# Designing a minibinder against a DUF1922 domain-containing protein

The target is a DUF1922 domain-containing protein from a Candidatus Bathyarchaeota archaeon.

Target sequence: MKKGKGFRKRGLNVTITHIVRCIRCGELLLAKNEQETRTCPYCGNRILIEKTQKVASAQSAYEASVLLRKMKEETAARKNLTADRGS

Starting binder sequence: SARDVIIDVFSFVLDQNDVKGVQDLIKQIRKAVANAKGKKDAKRRLKRIMRKALVENGKMPPQQQDDDSEAGFPQEVRDALAAVDYLMGN

Backbone model:
Amino acid sequence: MKKGKGFRKRGLNVTITHIVRCIRCGELLLAKNEQETRTCPYCGNRILIEKTQKVASAQSAYEASVLLRKMKEETAARKNLTADRGS
Amino acid sequence: SARDVIIDVFSFVLDQNDVKGVQDLIKQIRKAVANAKGKKDAKRRLKRIMRKALVENGKMPPQQQDDDSEAGFPQEVRDALAAVDYLMGN
């Protein structure tokens, strides 16, 4: 049963939201590969999404937001554990 | 830093919709979250900002009844509003 010519986006990547790092300020933020750029809401830098480090992903903006909060909390904890002691 | 994530997800949606003046809208979103008296109030303020921005950029029809309505919002806006419920708790 052929419905048409769906490429690789059928049910896998249509709504994937990535978590990327802004190279200017180091903050984690949401992005999609379908966009070319995104404005960093933390420092205002214009981010080229193609060239970002994708550190995580989720299947919706909602799930990505939850994960993003968790990751920002983890980053704060790791910074306290290693960087704040010596640096 | 729930506020930072809220600001992020709403600005992310604006960028996806090719809205002009996103940096100014980020300031409005930040102020709305900072001044809100709870998540219900935050969502109302955020709906107002998003509705105006999307209407002005031709992404949404101008017909709305009140700030609590989600009628006409794209799914990504509704997802962002649901995230506010989670990020700000009950």
């Amino acid at each position: 049963m052929k419905k048409g010519k769906g490429f690789r986006k059928r049910g896998l990547n249509v709504t994937i939201t990535h978590i990327v790092r802004c190279i200017r300020c180091g903050e984690l933020l949401l992005a999609k590969n379908e966009q070319e750029t995104r404005t960093c809401p933390y420092c205002g830098n214009r981010i080229l999404i193609e060239k970002t480090q994708k550190v995580a992903s989720a299947q919706s903006a909602y799930e990505a937001s939850v994960l993003l909060r968790k990751m920002k909390e983890e980053t704060a904890a790791r910074k306290n554990l290693t960087a704040d002691r010596g640096s | 830093s729930a506020r930072d994530v809220i600001i992020d997800v709403f600005s992310f949606v604006l960028d996806q919709n090719d809205v002009k003046g996103v940096q100014d809208l980020i300031k409005q979103i930040r102020k709305a979250v900072a001044n809100a008296k709870g998540k219900k109030d935050a969502k109302r303020r955020l709906k107002r900002i998003m509705r105006k921005a999307l209407v002005e950029n031709g992404k949404m029809p101008p017909q709305q009844q009140d700030d609590d309505s989600e009628a006409g919002f794209p799914q990504e806006v509704r997802d962002a509003l649901a995230a506010v419920d989670y990020l700000m708790g009950n």

Nothing here is measured: every structure and every effect on binding is a model's prediction.

## The binder's first helix and its neighbours

What does p.Asp8Ser/p.Phe12Trp do to the starting binder's affinity for the target? It sharply reduces predicted affinity, and no reliable complex emerges. In the starting design, binder Asp8 forms a salt bridge with target Arg38 and hydrogen-bonds to the backbone of Leu30, while binder Phe12 lies against target Thr17, Leu30, Ala31, Lys32 and Arg38. Serine lacks the charge and tryptophan may be too bulky, but we cannot separate their effects.

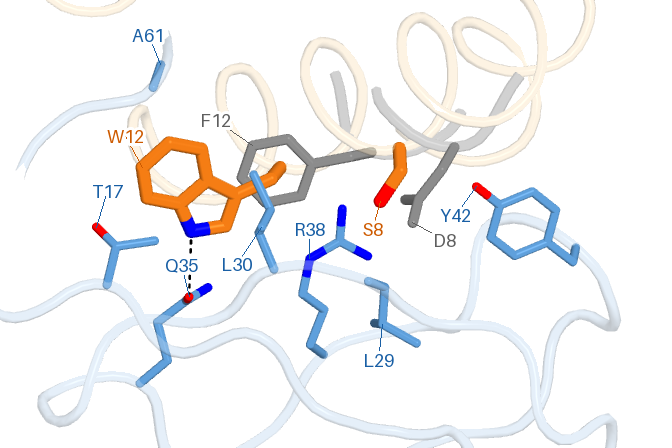
Binder mutations p.Asp8Ser/p.Phe12Trp near target Leu30 and Arg38, with old side chains in gray, new ones in orange and target residues in blue. The close-ups each come from a single predicted structure, whose polar contacts are dashed; a bond that most other predictions lack is treated as absent in the text.

Suppose we are considering ordering p.Val5Glu/p.Leu87Phe: does it bind better or worse than the starting design? Better, by prediction. Binder Val5 rests against target Ser65, Leu68 and Arg69. Glutamate keeps touching the last two and adds salt bridges to Arg69 and Lys72, a natural match for this positively charged stretch of helix. On binder helix 4, Phe87 stays against target Arg69 and reaches Ser65, though leucine's backbone hydrogen bond goes. Either mutation may contribute, and both are carried forward as the current lead.

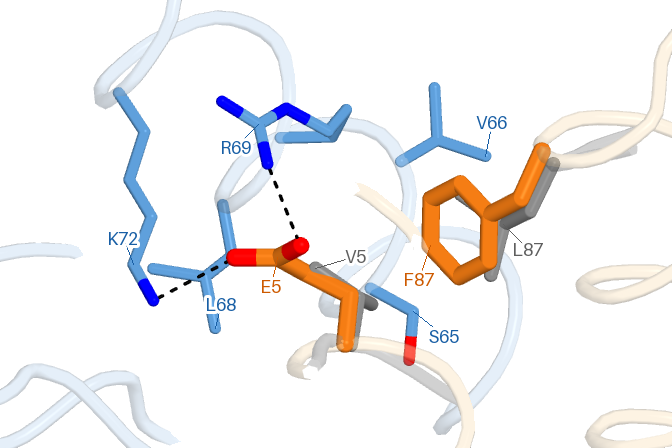
Binder mutations p.Val5Glu/p.Leu87Phe with target Ser65, Leu68, Arg69 and Lys72.

What happens when p.Asp8Val is introduced? Predicted affinity falls steeply. Valine touches target Leu29, Leu30 and Leu68, but the salt bridge to Arg38 and the hydrogen bond to the Leu30 backbone disappear. The leucines make this site look hydrophobic, yet this lone mutation suggests that its polar partners matter more.

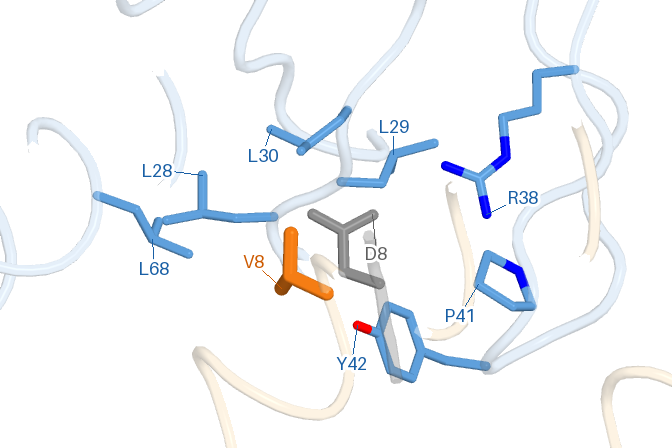
Binder mutation p.Asp8Val among target Leu29, Leu30, Arg38 and Leu68.

Does p.Glu5Ala/p.Gln23Arg make a better or a worse binder? A much worse one in the model, which cannot place it with confidence. Alanine cannot pair with target Arg69 and Lys72 as binder Glu5 does. On binder helix 2, arginine brings length and positive charge where Gln23 meets target Thr39. Either change could be responsible.

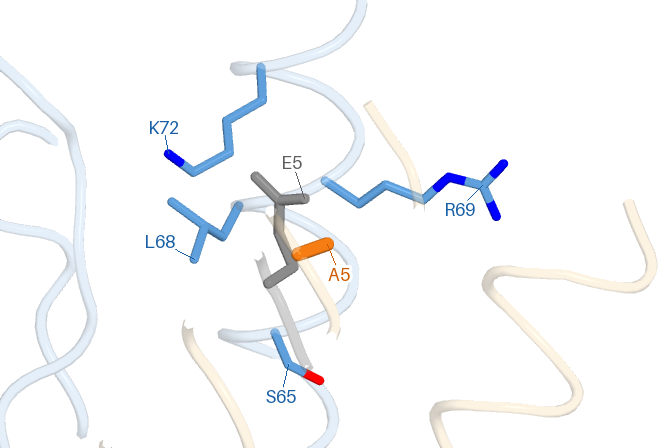
Binder mutation p.Glu5Ala beside target Leu68, Arg69 and Lys72.

Would p.Phe12Ser/p.Tyr86Val disrupt binding? Yes, predicted binding is severely disrupted, with no dependable docked structure. Two aromatic rings go at once: binder Phe12 covers the target surface around Leu30 and Ala31, and binder Tyr86 leans on target Tyr62 and Val66. The smaller replacements probably leave those surfaces poorly covered.

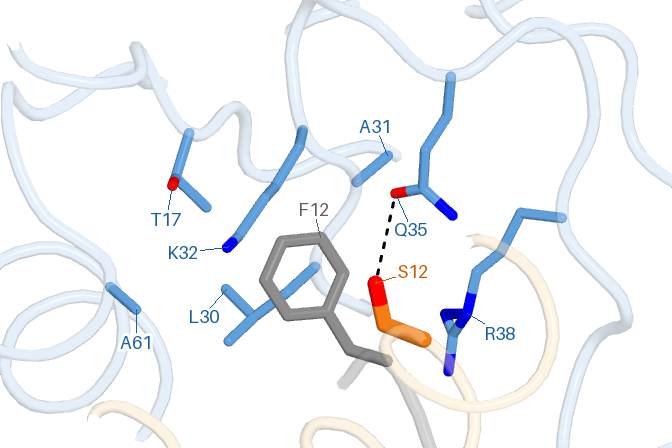
Binder mutation p.Phe12Ser near target Thr17, Leu30, Ala31 and Lys32.

## The binder's third helix and amino-terminal end

Before p.Ala42Leu goes on an order sheet, does it hurt binding? No, it is predicted to help. Neither alanine nor leucine at this position in binder helix 3 keeps any lasting contact with the target, so the interface does not explain the gain. Leucine might improve the binder's own packing, though that is conjecture. It joins the current lead.

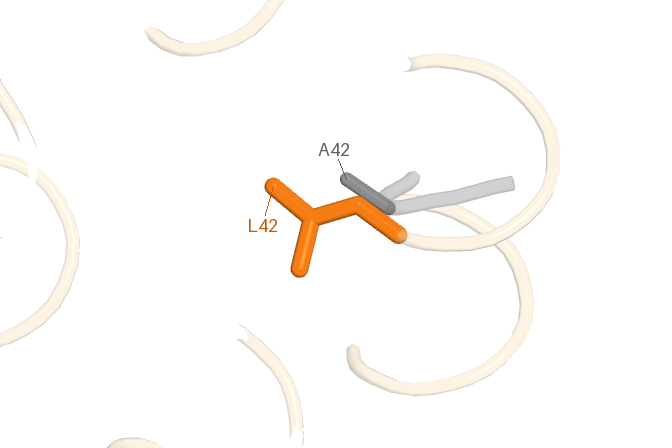
Binder mutation p.Ala42Leu, with no target residue close enough to draw.

What does p.Ser1Gly/p.Glu5Ile/p.Met60Gln do to affinity? It greatly reduces it in the prediction. Binder Ile5 fits against target Ser65, Leu68, Arg69 and Lys72 but cannot form salt bridges. Glycine loses the backbone hydrogen bond from binder Ser1 to target Arg69, while binder position 60 stays clear of the target. The lost charge pairing is a plausible cause, though it is not isolated here.

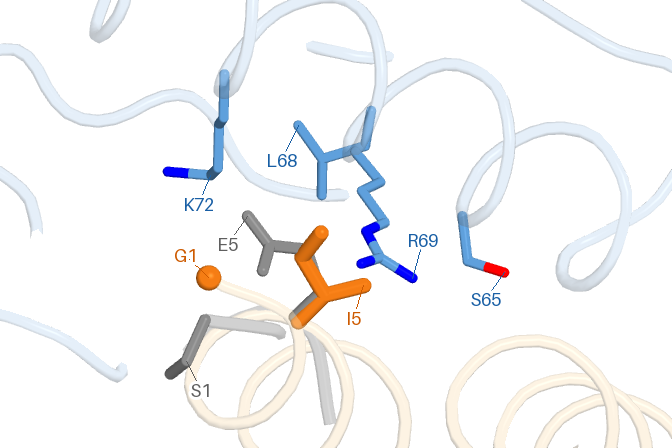
Binder mutations p.Ser1Gly/p.Glu5Ile beside target Leu68, Arg69 and Lys72.

If we ordered p.Glu5Ile/p.Lys31Asn/p.Phe87Leu, should we expect better or worse binding than the current lead's? Far worse. Binder Ile5 again gives up the salt bridges to target Arg69 and Lys72, and binder Leu87 retains Arg69 but no longer reaches Ser65. Binder position 31 is off the interface either way. The isoleucine shared with the previous variant strengthens the suspicion that position 5 needs its charge.

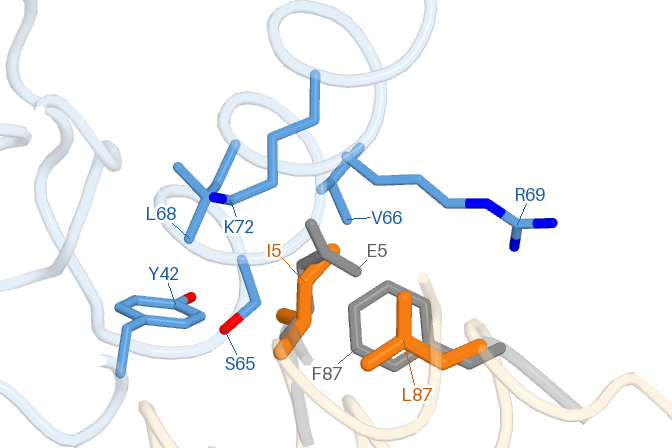
Binder mutations p.Glu5Ile/p.Phe87Leu with target Ser65, Arg69 and Lys72.

What happens with p.Asp4Glu/p.Glu5Ile/p.Asp8Glu? Computed affinity falls a long way. Binder Glu4 only grazes target Tyr42, on which aspartate rests, and binder Ile5 again lacks the salt bridges. Binder Glu8 preserves the pairing with target Arg38 and the hydrogen bond to Leu30, but loses the Pro41 contact and a backbone hydrogen bond with Arg38. With isoleucine also present, we cannot tell whether the longer acids are tolerated.

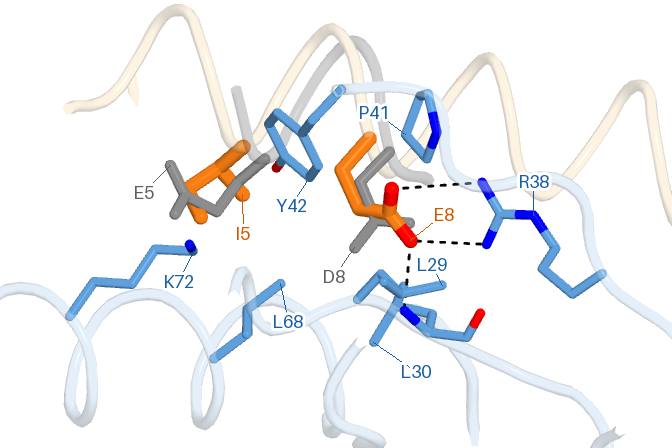
Binder mutations p.Glu5Ile/p.Asp8Glu with target Leu30, Arg38, Pro41 and Lys72.

## The surface around target Leu30, Lys32 and Arg38

Is the binder better or worse with p.Asp15Tyr/p.Gln16Arg/p.Phe87Met? Much worse by prediction, and its placement becomes uncertain. Binder Asp15 forms a salt bridge with target Arg38 and hydrogen-bonds to the Thr39 backbone; tyrosine removes that charge. Arginine at binder position 16 would sit beside target Lys32, where like charges may repel. Methionine also replaces the ring lying against target Ser65 and Arg69, so there are several suspects.

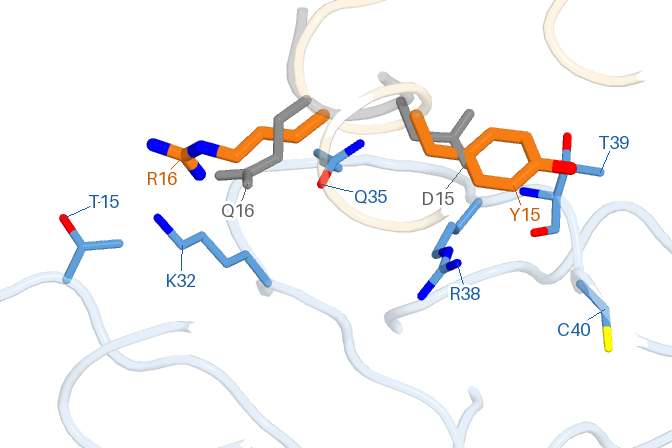
Binder mutations p.Asp15Tyr/p.Gln16Arg, laid onto the earlier design's pose, near target Lys32, Gln35, Arg38 and Thr39.

Would p.Phe12Glu/p.Gln23Tyr disrupt binding? Yes, badly, according to the model, which finds no convincing arrangement. Target Lys32 and Arg38 might seem to invite an acid, but binder Phe12 also covers Leu30, Ala31 and Ala61, where burying a charge is likely to be costly. Tyrosine meanwhile replaces binder Gln23, which hydrogen-bonds to the backbone of target Gly44, and may share the blame.

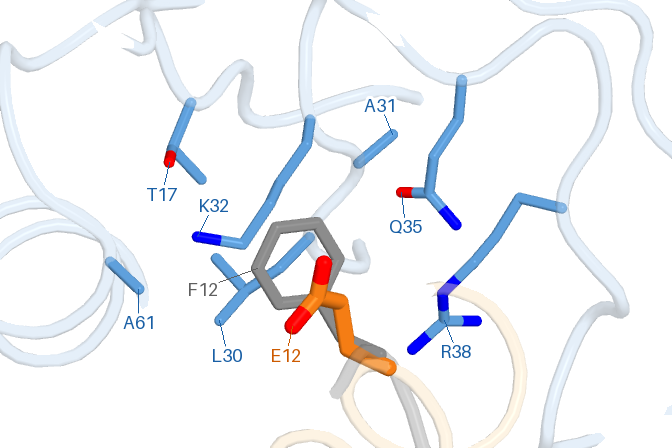
Binder mutation p.Phe12Glu near target Leu30, Ala31, Lys32 and Arg38.

Before we order p.Glu5Val/p.Ser11Thr/p.Phe12Leu, does it hurt binding? Yes, predicted binding suffers, though less than in the previous variant. Binder Thr11 keeps serine's hydrogen bond to target Arg38. Binder Leu12 holds much of the ring's footprint but misses target Thr17 and Ala61, and binder Val5 forfeits the salt bridges to Arg69 and Lys72. Leucine may be a partial substitute for phenylalanine, although its own cost is unknown.

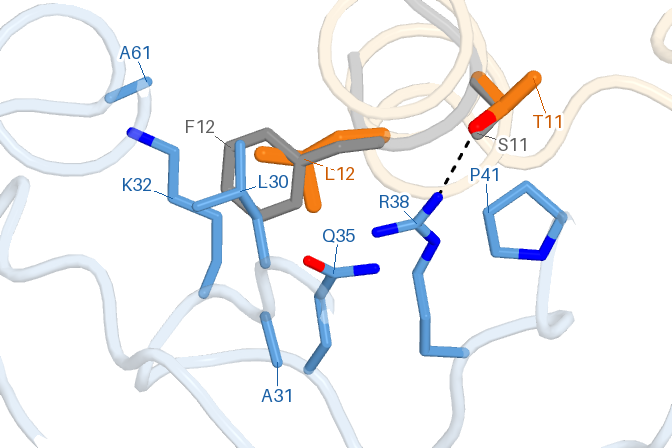
Binder mutations p.Ser11Thr/p.Phe12Leu with target Leu30, Lys32, Arg38 and Ala61.

What does p.Ser1Pro/p.Asp8Gly/p.Ala82Phe do to affinity? It reduces predicted affinity drastically, leaving no trustworthy complex. Glycine removes the side chain that pairs binder Asp8 with target Arg38, and it tends to loosen helices. Proline alters the binder backbone that hydrogen-bonds to target Arg69, and phenylalanine may crowd target Tyr62, which binder Ala82 already touches. Losing the aspartate could be enough, judging by the earlier valine variant.

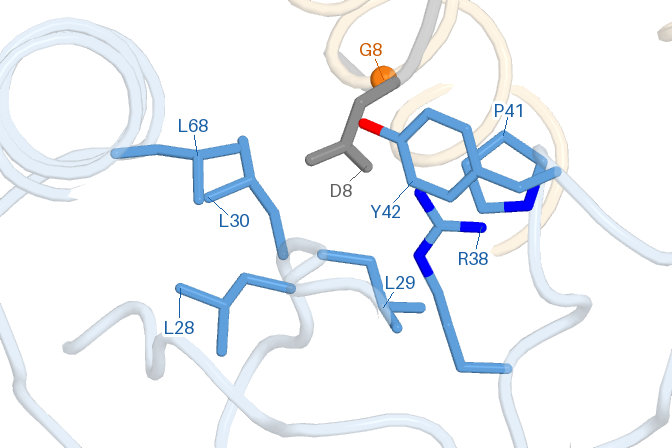
Binder mutation p.Asp8Gly near target Leu29, Leu30, Arg38 and Pro41.

Weighing an order for p.Val9Ala, do we expect better or worse binding? Neither; the prediction is about the same. Binder Val9 touches target Leu30, whereas alanine merely brushes Ser65. That valine contact appears dispensable, perhaps because binder Phe12 also covers Leu30. The current lead keeps its valine.

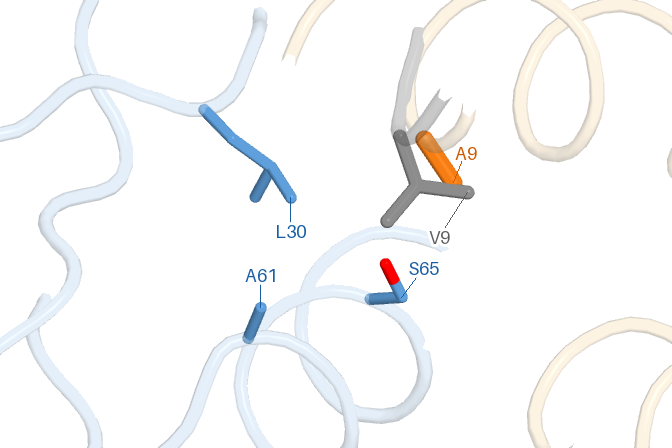
Binder mutation p.Val9Ala with target Leu30, Ala61 and Ser65.

What happens when p.Asp8Val is introduced now that the binder carries Leu42? Predicted affinity again plunges. This time valine settles against target Leu29, Tyr42 and Leu68, and binder Glu5 also loses its salt bridge to target Lys72. The details differ, but both valine variants lack the Arg38 salt bridge and the hydrogen bond to the Leu30 backbone, pointing to the same cause.

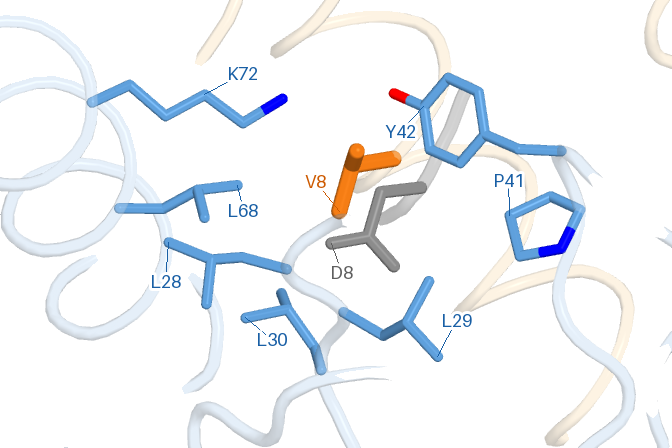
Binder mutation p.Asp8Val among target Leu29, Leu30, Tyr42 and Leu68.

## Along the first helix and across to the fourth

Does p.Gln16Leu/p.Asp18Lys/p.Pro62Gln give a better or a worse binder? A better one, the model predicts. Binder Leu16 keeps glutamine's contacts with target Lys32 and Gln35 and adds Glu34, plausibly lying along the nonpolar stems of these polar side chains. Binder loop positions 18 and 62 make no persistent target contact before or after. Leucine offers the most visible explanation, but no variant tests it alone. All three mutations enter the current lead.

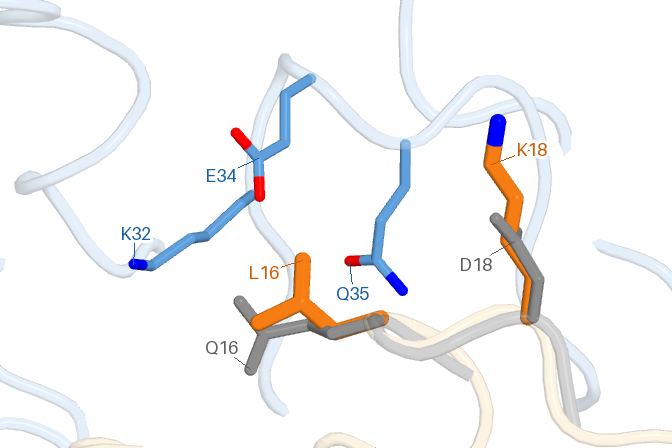
Binder mutations p.Gln16Leu/p.Asp18Lys, shown with target Lys32, Glu34 and Gln35.

Would p.Glu5Val/p.Val9Leu disrupt binding? Yes, the predicted loss is large. Binder Leu9 keeps target Leu30 and adds Ser65, but binder Val5 cannot pair with Arg69 or Lys72. On helix 4, binder Glu76 also loses a salt bridge to target Lys32, and binder Asp79 leaves Ala61 and Tyr62. The missing charge may be compounded by leucine's bulk shifting the fit.

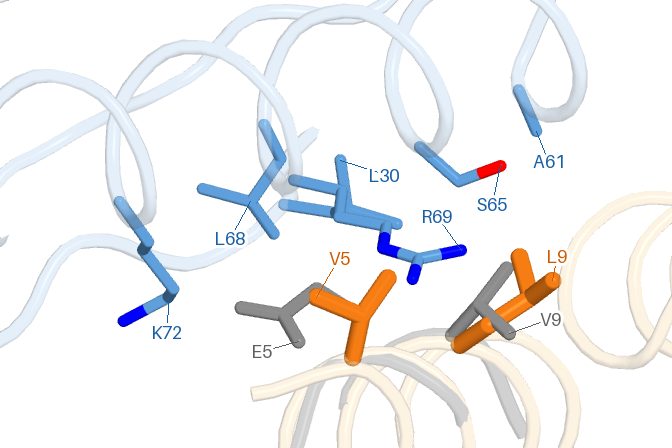
Binder mutations p.Glu5Val/p.Val9Leu with target Leu30, Ser65, Arg69 and Lys72.

Before p.Phe12Met/p.Tyr86Gly goes on the order sheet, does it hurt? Yes, modelled binding suffers heavily. Binder Met12 still touches target Leu30, Ala31 and Lys32, and reaches Arg38, but loses Thr17. Binder Gly86 scarcely meets target Tyr62 and abandons Val66. A flexible chain and a bare backbone probably cover less than two rings do, though their shares of the loss are unresolved.

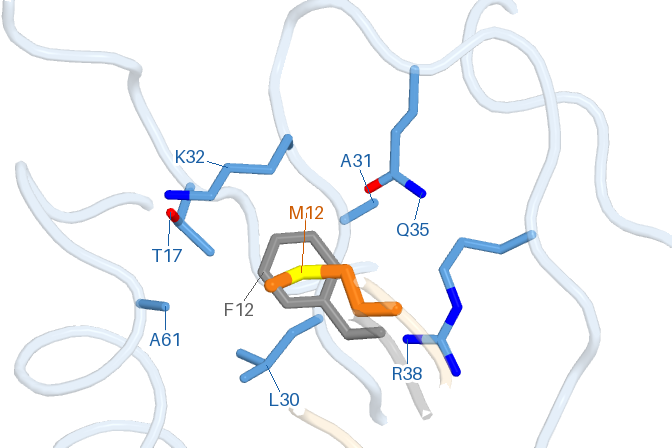
Binder mutation p.Phe12Met with target Thr17, Leu30, Ala31 and Lys32.

What does p.Glu5Leu/p.Asp8Ala/p.Ala83Asp do to affinity? It reduces it steeply in the model. Binder Leu5 touches the same target residues as glutamate without the salt bridges, and binder Ala8 loses Arg38 and Leu30, making only a backbone hydrogen bond with Tyr42. Binder Asp83 gains a hydrogen bond to target Ser65, apparently too little to offset the missing acids on helix 1.

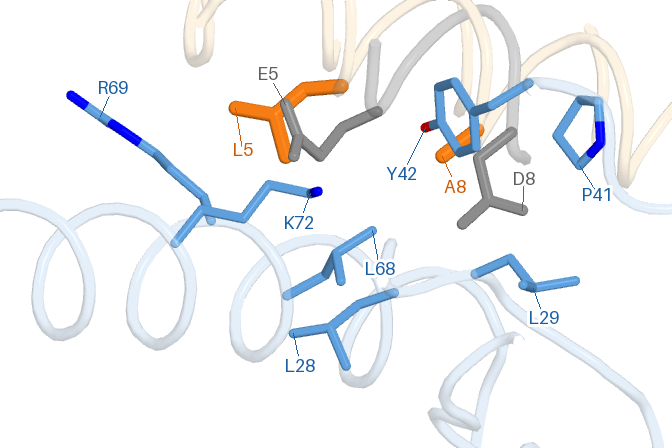
Binder mutations p.Glu5Leu/p.Asp8Ala with target Leu29, Tyr42, Arg69 and Lys72.

## The whole interface

The best design overall carries p.Val5Glu/p.Gln16Leu/p.Asp18Lys/p.Ala42Leu/p.Pro62Gln/p.Leu87Phe. It is predicted to bind far better than the starting design, with a confidently modelled interface.

Final binder sequence: SARDEIIDVFSFVLDLNKVKGVQDLIKQIRKAVANAKGKKDLKRRLKRIMRKALVENGKMPQQQQDDDSEAGFPQEVRDALAAVDYFMGN

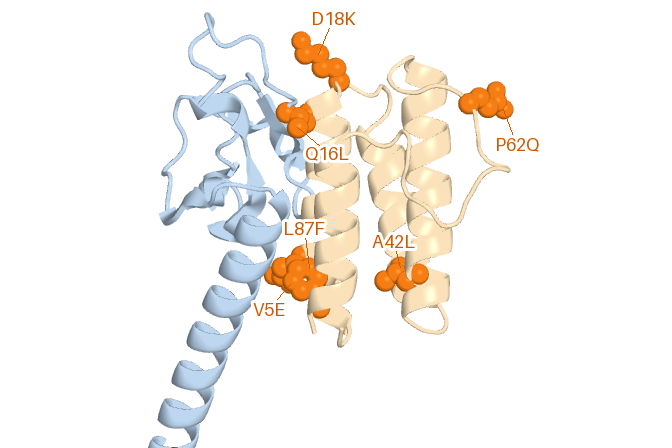
The final complex, with the target in pale blue, the binder in pale orange and side chains that differ from the start as orange spheres.

So what does this target want from a binder? The predictions favor acidic side chains along helix 1, facing the target's basic residues. The firmest case is binder Asp8, which pairs with target Arg38 and hydrogen-bonds to the Leu30 backbone. Binder Glu5 pairs with target Arg69 and Lys72, and every variant replacing it does worse, though always alongside other mutations. Binder Asp15 and Ser11 also engage target Arg38, with less evidence on how much they matter.

Around those charges, the predictions favor broad nonpolar cover: binder Phe12 over target Thr17, Leu30 and Ala31, Leu16 along the target's Lys32 loop, and Tyr86 and Phe87 against the target helix from Tyr62 to Arg69. These preferences all rest on combined mutations. Binder position 9 tolerates alanine, and Leu42 helps from outside the interface.

The predictions argue against trading the acids at binder positions 5 and 8 for hydrophobic or tiny side chains, replacing Phe12, or shrinking Tyr86. On this surface, extra nonpolar contact does not appear to make up for a lost salt bridge at either of those acids.